The starting design was a nanobody directed at a cyclic nucleotide-binding domain-containing protein from Eubacteriales. All structures and outcomes here are model predictions, and none has been checked by experiment.

Target: MIELPSQLYALGKPKVFSKGTHIYHTQQAVTQCYYIISGIVKVYIDHRNGKRSALDFFNGGDWLGEISIFIHEDTIKENQVLEEVHCLEFDLNMLQEYCNSSSNISFYFATYMANKLLDRSYRMSEYMNYSLAEKLAQFIIRYEKNGIYSISHTDASEYLNVSYRHVLYIIKKFCDQGILKKEKHYRITDYTQLEEYVDCHGSSE

Starting nanobody: QVQLVESGGALVQPGGSLRLSCAASGFTSPIILIRWYRQAPGKEREWVAGMPVPLNNISYEDSVKGRFTISRDDARNTVYLQMNSLKPEDTAVYYCNVFSDDEYWGQGTQVTVSS

Numbering runs sequentially along each chain, without an antibody scheme. The nanobody's framework W47 lay on target helix residues S6, Y9 and A10. CDR2 stretched from the target's N-terminus to the strand carrying Y35 and I37, CDR1 met target G12, I37 and H86, and CDR3 covered target P14 to V16 and H86. Each variant was built on and compared with the current lead, initially this design.

## Variant 1: R35M, P52G, S59T

In CDR1, R35 hydrogen-bonded to the backbone of target G12, while P52 and S59 in CDR2 rested against target Y9. Predicted binding was sharply reduced, and the nanobody could not be placed reliably. Methionine cannot make arginine's hydrogen bond and glycine offers little packing surface, though no single change can be blamed.

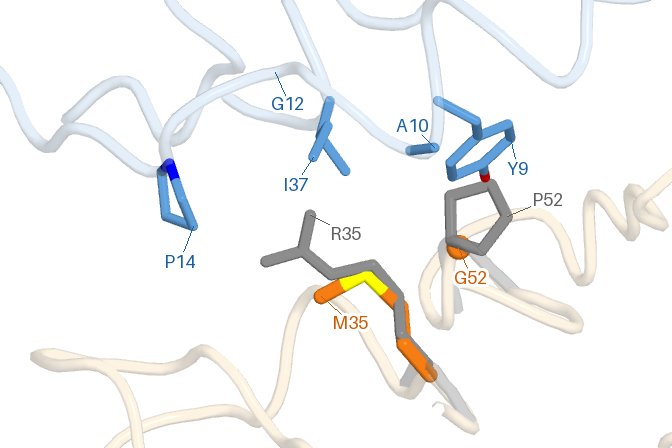
R35M and P52G overlaid on the earlier pose near target Y9 and G12, with old side chains gray, new ones orange and target residues blue. The close-ups each come from a single predicted structure, whose polar contacts are dashed; the text follows the consensus of the predictions, so the two can differ.

## Variant 2: G50D

G50, in CDR2, had no consistent contact with the target. Aspartate was predicted to be damaging and left the pose uncertain. There may be little room for a charged side chain beside the target helix.

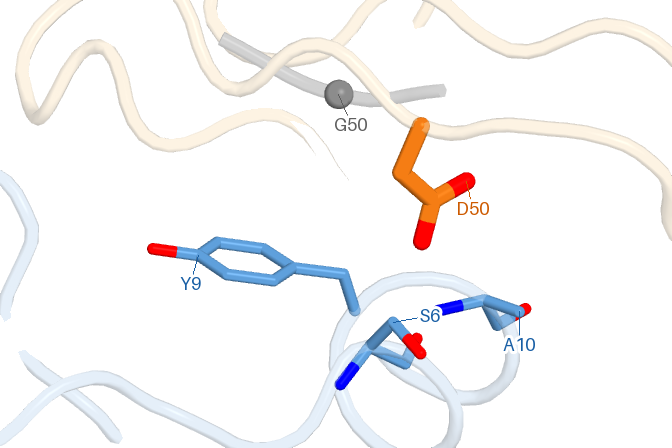
G50D beside target S6, Y9 and A10.

## Variant 3: S59K

Lysine replaced the serine lying against target Y9. Predicted binding was essentially unchanged, so the starting design stayed. K59 kept the Y9 contact and formed a salt bridge with target E3, perhaps too exposed to solvent to add much.

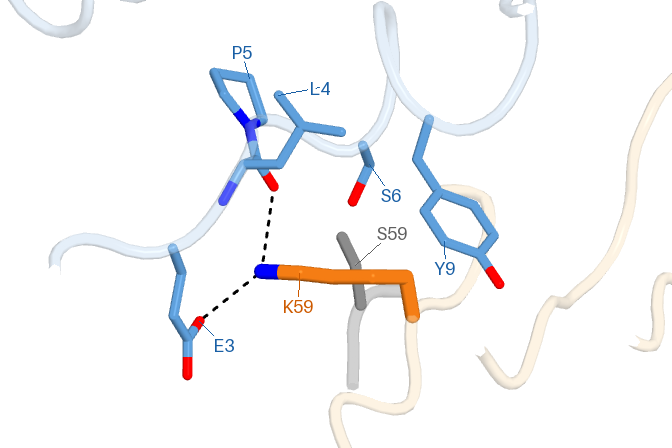
S59K with target E3 and Y9.

## Variant 4: I32H, L55F, E103M

I32 (CDR1) touched target I37 and H86, L55 (CDR2) met target M1, Y35 and G60, and E103 (CDR3) lay on target P14. The variant was expected to be a weaker binder. No dependable pose emerged; the new rings may have fitted poorly where aliphatic side chains had sat.

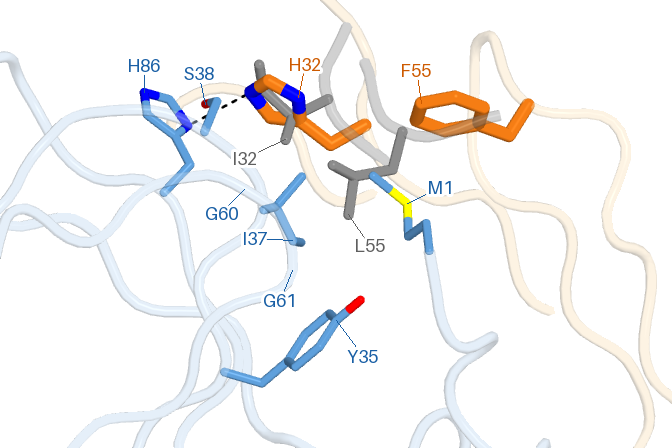
I32H and L55F near target Y35, I37 and H86.

## Variant 5: R35G, P52T, D101I

These changes replaced R35, bonded to target G12, P52, against target Y9, and CDR3's D101, which only grazed target V16. Together they were predicted to be severely damaging, with no settled placement. Losing the arginine's hydrogen bond is one possible cause, shared with variant 1.

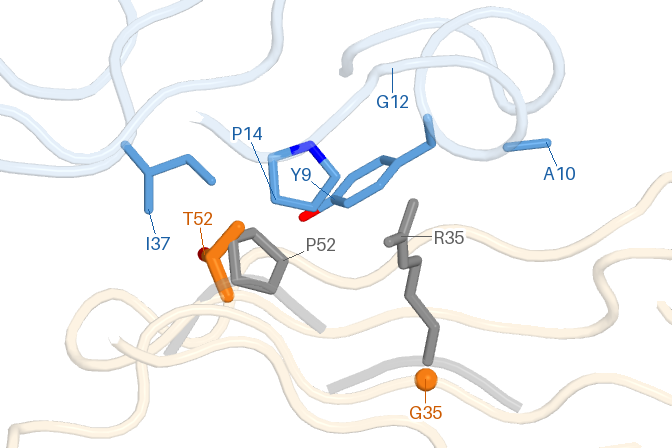
R35G and P52T overlaid on the earlier pose near target Y9 and G12.

## Variant 6: I32Y

I32 sat against target I37 and H86. Tyrosine was predicted to be tolerated, without displacing the current lead. It kept H86 and traded I37 for target S38, apparently an even exchange.

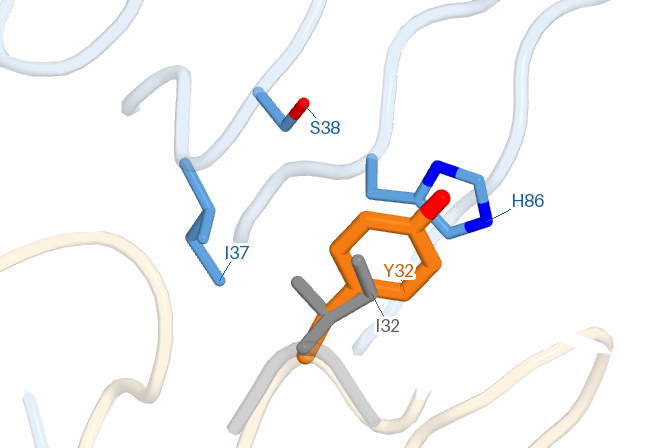
I32Y with target I37, S38 and H86.

## Variant 7: S59Y

The small S59 reached only target Y9. With tyrosine, predicted binding was greatly improved, and this became the current lead. Y59 lay across target L4, S6 and Y9 and hydrogen-bonded to the L4 backbone, probably benefiting from both its broad ring and its hydroxyl. Nanobody L33, R35 and P54 also gained contacts, while E103 left target P14.

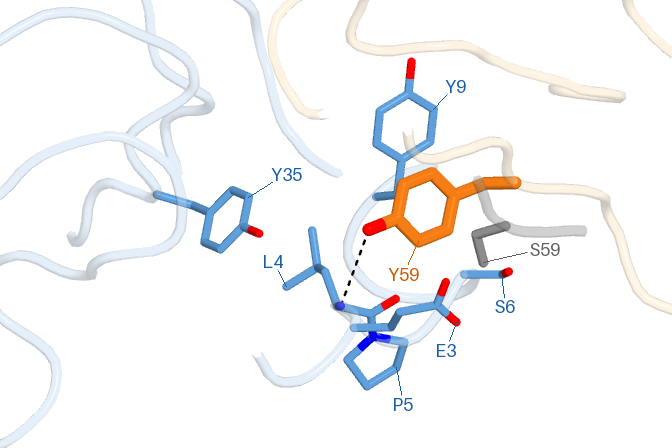
S59Y among target L4, S6 and Y9.

## Variant 8: Y59S, F99R, S100N

Y59 covered target L4, S6 and Y9. In CDR3, F99 spanned target P14, K15, V16 and H86, and S100 made a backbone hydrogen bond with H86. A far weaker binder was expected, and its position was unresolved. Arginine may suit F99's partly nonpolar patch badly, but the tyrosine was lost simultaneously.

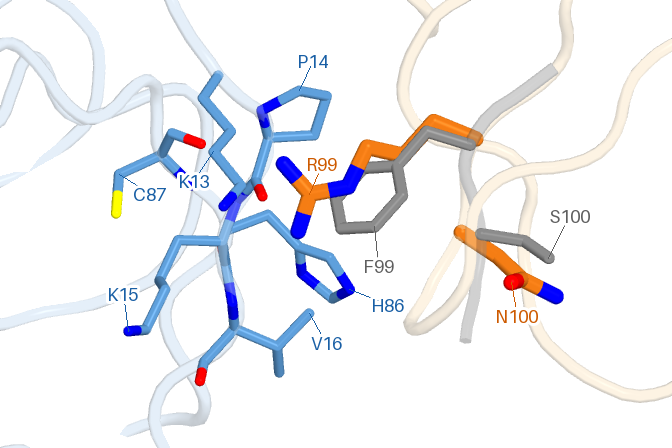
F99R and S100N overlaid on the earlier pose near target P14 and H86.

## Variant 9: P54I, L55I, F99Y

In CDR2, P54 touched target I37 and S38, and L55 target Y35, I37 and G60; F99 held the patch around target P14. Predicted binding was greatly reduced, leaving no trustworthy pose. Adjacent β-branched residues might have distorted the loop, or the added hydroxyl might not have fitted.

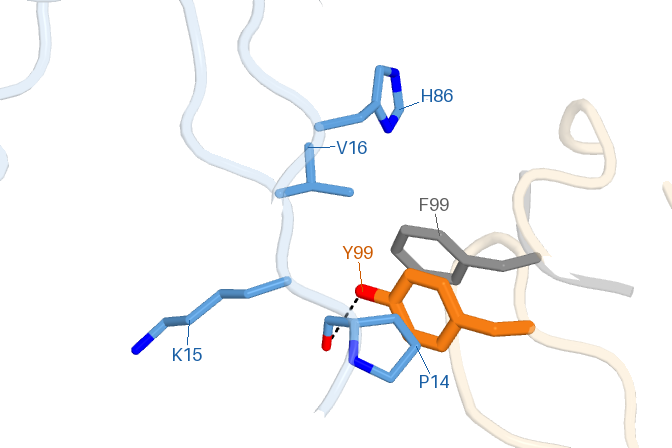
F99Y against target P14, K15, V16 and H86.

## Variant 10: S29G, P52L, Y59S

S29 in CDR1 had no lasting target contact, P52 rested on target Y9, and Y59 bonded to target L4. The combination was predicted to be advantageous and became the current lead.

L52 reached target Y9 and I37 and made a backbone hydrogen bond with Y9. Nanobody N57 gained hydrogen bonds to Y9, and nanobody Y37 one to the target A10 backbone, although L33 and R35 lost some packing. G29 made no contact, and S59 kept only Y9. Leucine's longer nonpolar reach plausibly offset the missing tyrosine, but it was not tested alone.

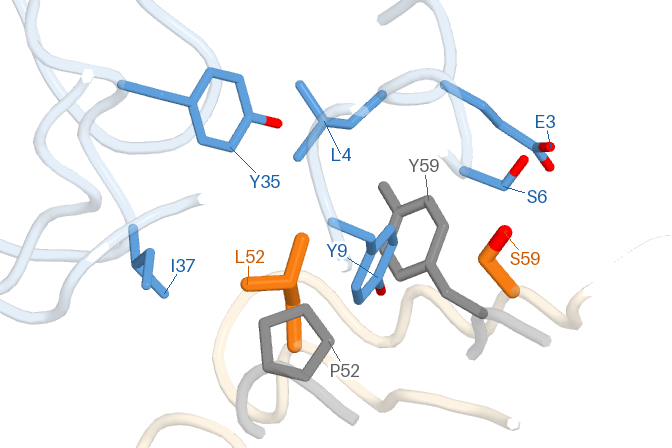
Y59S and P52L around target L4, Y9 and I37.

## Variant 11: L52R

L52 bridged target Y9 and I37. Arginine was predicted to be highly damaging, and the complex lost a well-defined arrangement. A long, charged side chain probably suits this nonpolar spot poorly.

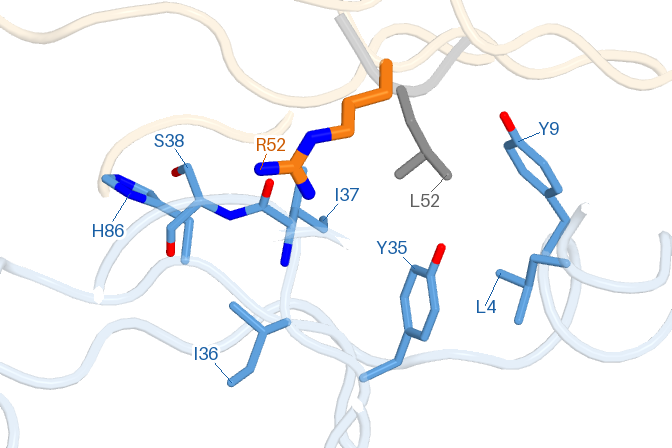
L52R overlaid on the earlier pose near target Y9 and I37.

## Variant 12: I31F

I31, in CDR1, had no stable target contact. Predicted binding was about unchanged, and the current lead stood. F31 likewise stayed clear of the target, which probably explains the neutrality, although F99 picked up target I37.

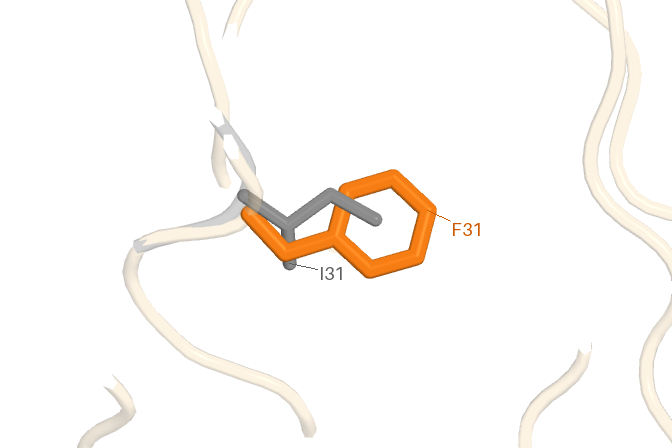
I31F, with no target residue close enough to draw.

## Variant 13: L33M, P54Y, L55G

L33 in CDR1 touched target Y9, P54 target I37 and S38, and L55 target M1, Y35 and G60. This variant was expected to bind much more weakly. M33 shifted to target L88 and F99 gained target I37, but Y54 and G55 both disengaged. Losing this stretch of CDR2 packing seems the likeliest explanation.

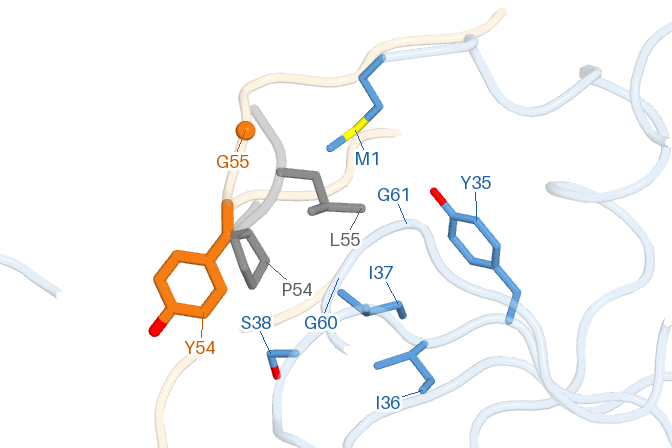
L55G and P54Y near target M1, Y35, I37 and G60.

## Variant 14: L52E

Glutamate replaced the leucine between target Y9 and I37. Predicted binding was strongly reduced. E52 retained Y9 and hydrogen-bonded to target Y35, but gave up I37. Nanobody R35 and Y37 lost their bonds to the target Y9 and A10 backbone, despite gains by L33 and M51. Together with arginine's result, this suggests that neither charge belongs here.

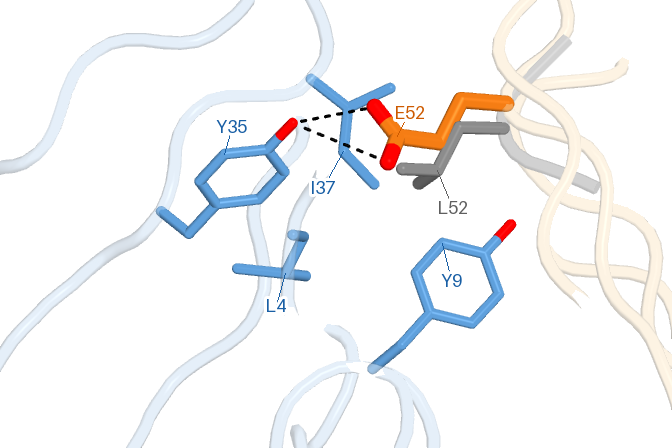
L52E with target Y9, Y35 and I37.

## Variant 15: P54V

P54 nestled against target I37 and S38. Valine was predicted to be damaging. It only brushed those residues, suggesting a looser fit than proline's that a new contact between F99 and target I37 did not offset.

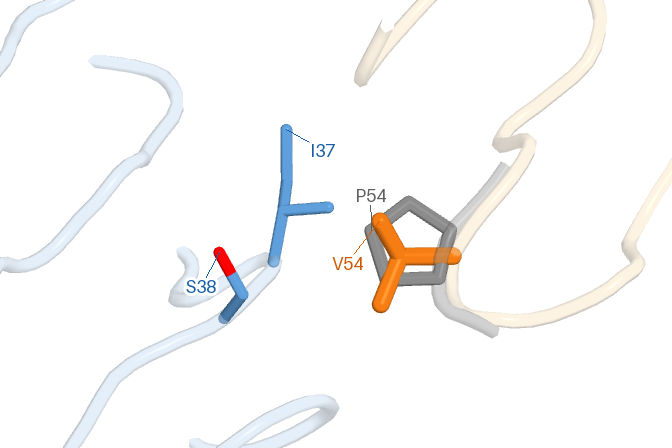
P54V beside target I37 and S38.

## Variant 16: R35T, N57D, F99Y

R35 bonded to the backbone of target Y9 and G12, N57 in CDR2 bonded to Y9, and F99 covered the target P14 patch. The result was expected to be a much weaker binder, with no convincing pose. Threonine probably falls short of arginine's reach, and aspartate might repel nearby target E3, but the effects cannot be separated.

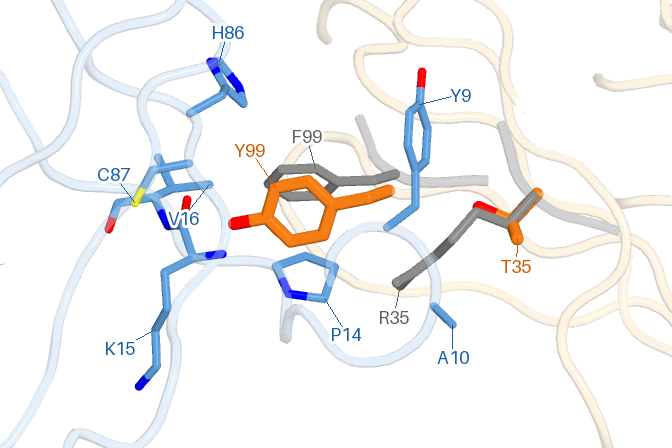
F99Y and R35T overlaid on the earlier pose near target Y9, P14 and H86.

## Variant 17: I31F, P54T, N57Q

I31 was off the interface, P54 lay on target I37 and S38, and N57 hydrogen-bonded to target Y9. Predicted binding was improved, making this the current lead.

F31 remained uninvolved. T54 hydrogen-bonded to the target I37 backbone and kept S38, while the longer Q57 reached target E3 and bonded to the target L4 backbone. L33 and L52 gained packing, though nanobody Y37 and L52 lost hydrogen bonds. Threonine resembles valine in shape, so its hydroxyl may matter. With I31F neutral alone, the CDR2 pair probably supplied the gain, in unknown shares.

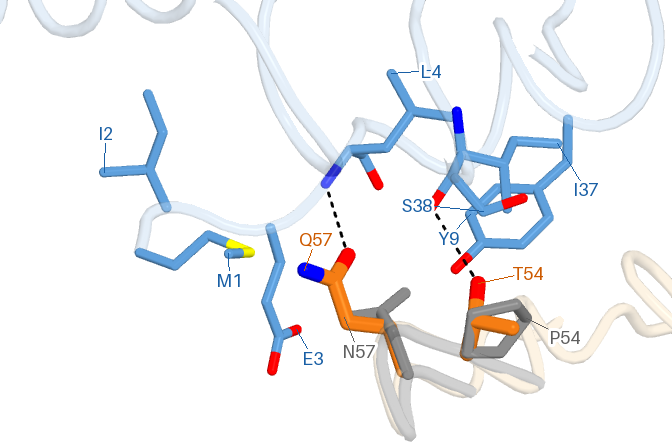
N57Q and P54T with target E3, L4, I37 and S38.

## Variant 18: I32M, Q57F, F99I

I32 touched target I37 and H86, Q57 bonded to target L4, and F99 extended from target P14 to I37 and H86. The changes were predicted to be very damaging, and no reliable placement remained. Removing both glutamine's hydrogen bond and the broad ring at 99 may have contributed.

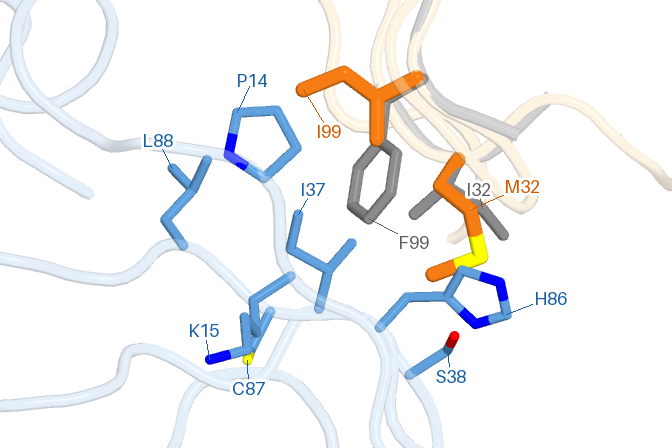
F99I and I32M overlaid on the earlier pose near target P14, I37 and H86.

## What this target wants

The best design was variant 17, carrying S29G, I31F, P52L, P54T and N57Q. Its interface was confidently modelled, and its predicted binding was greatly improved over the start.

Final nanobody: QVQLVESGGALVQPGGSLRLSCAASGFTGPFILIRWYRQAPGKEREWVAGMLVTLNQISYEDSVKGRFTISRDDARNTVYLQMNSLKPEDTAVYYCNVFSDDEYWGQGTQVTVSS

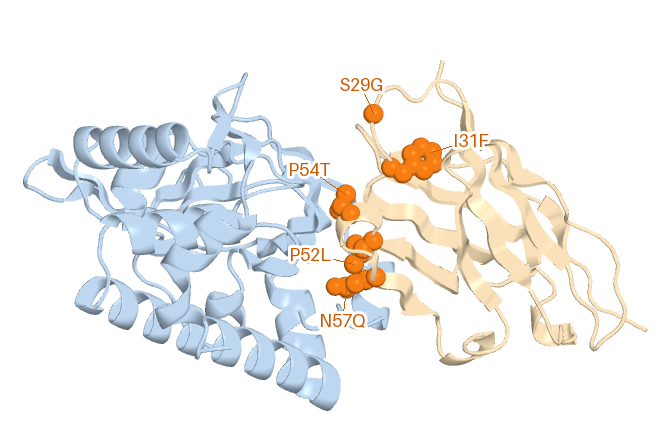
The final complex, target pale blue and nanobody pale orange, with side chains differing from the start as orange spheres.

The predictions favor nonpolar packing around target Y9 and I37, from nanobody W47, L33, I32 and L52, flanked by L55 on target Y35 and F99 across target P14 to V16 and H86. They also favor hydrogen bonds to the target backbone: R35 to Y9 and G12, T54 to I37, and Q57 to L4. Tyrosine at nanobody 59 offered another route to L4, though it was never combined with L52 or Q57.

The models argue against either charge at nanobody 52, aspartate at 50 and valine at 54, while a salt bridge from 59 to target E3 brought no clear gain. R35, L55 and F99 look worth keeping: every variant replacing them fared worse, although always alongside other changes.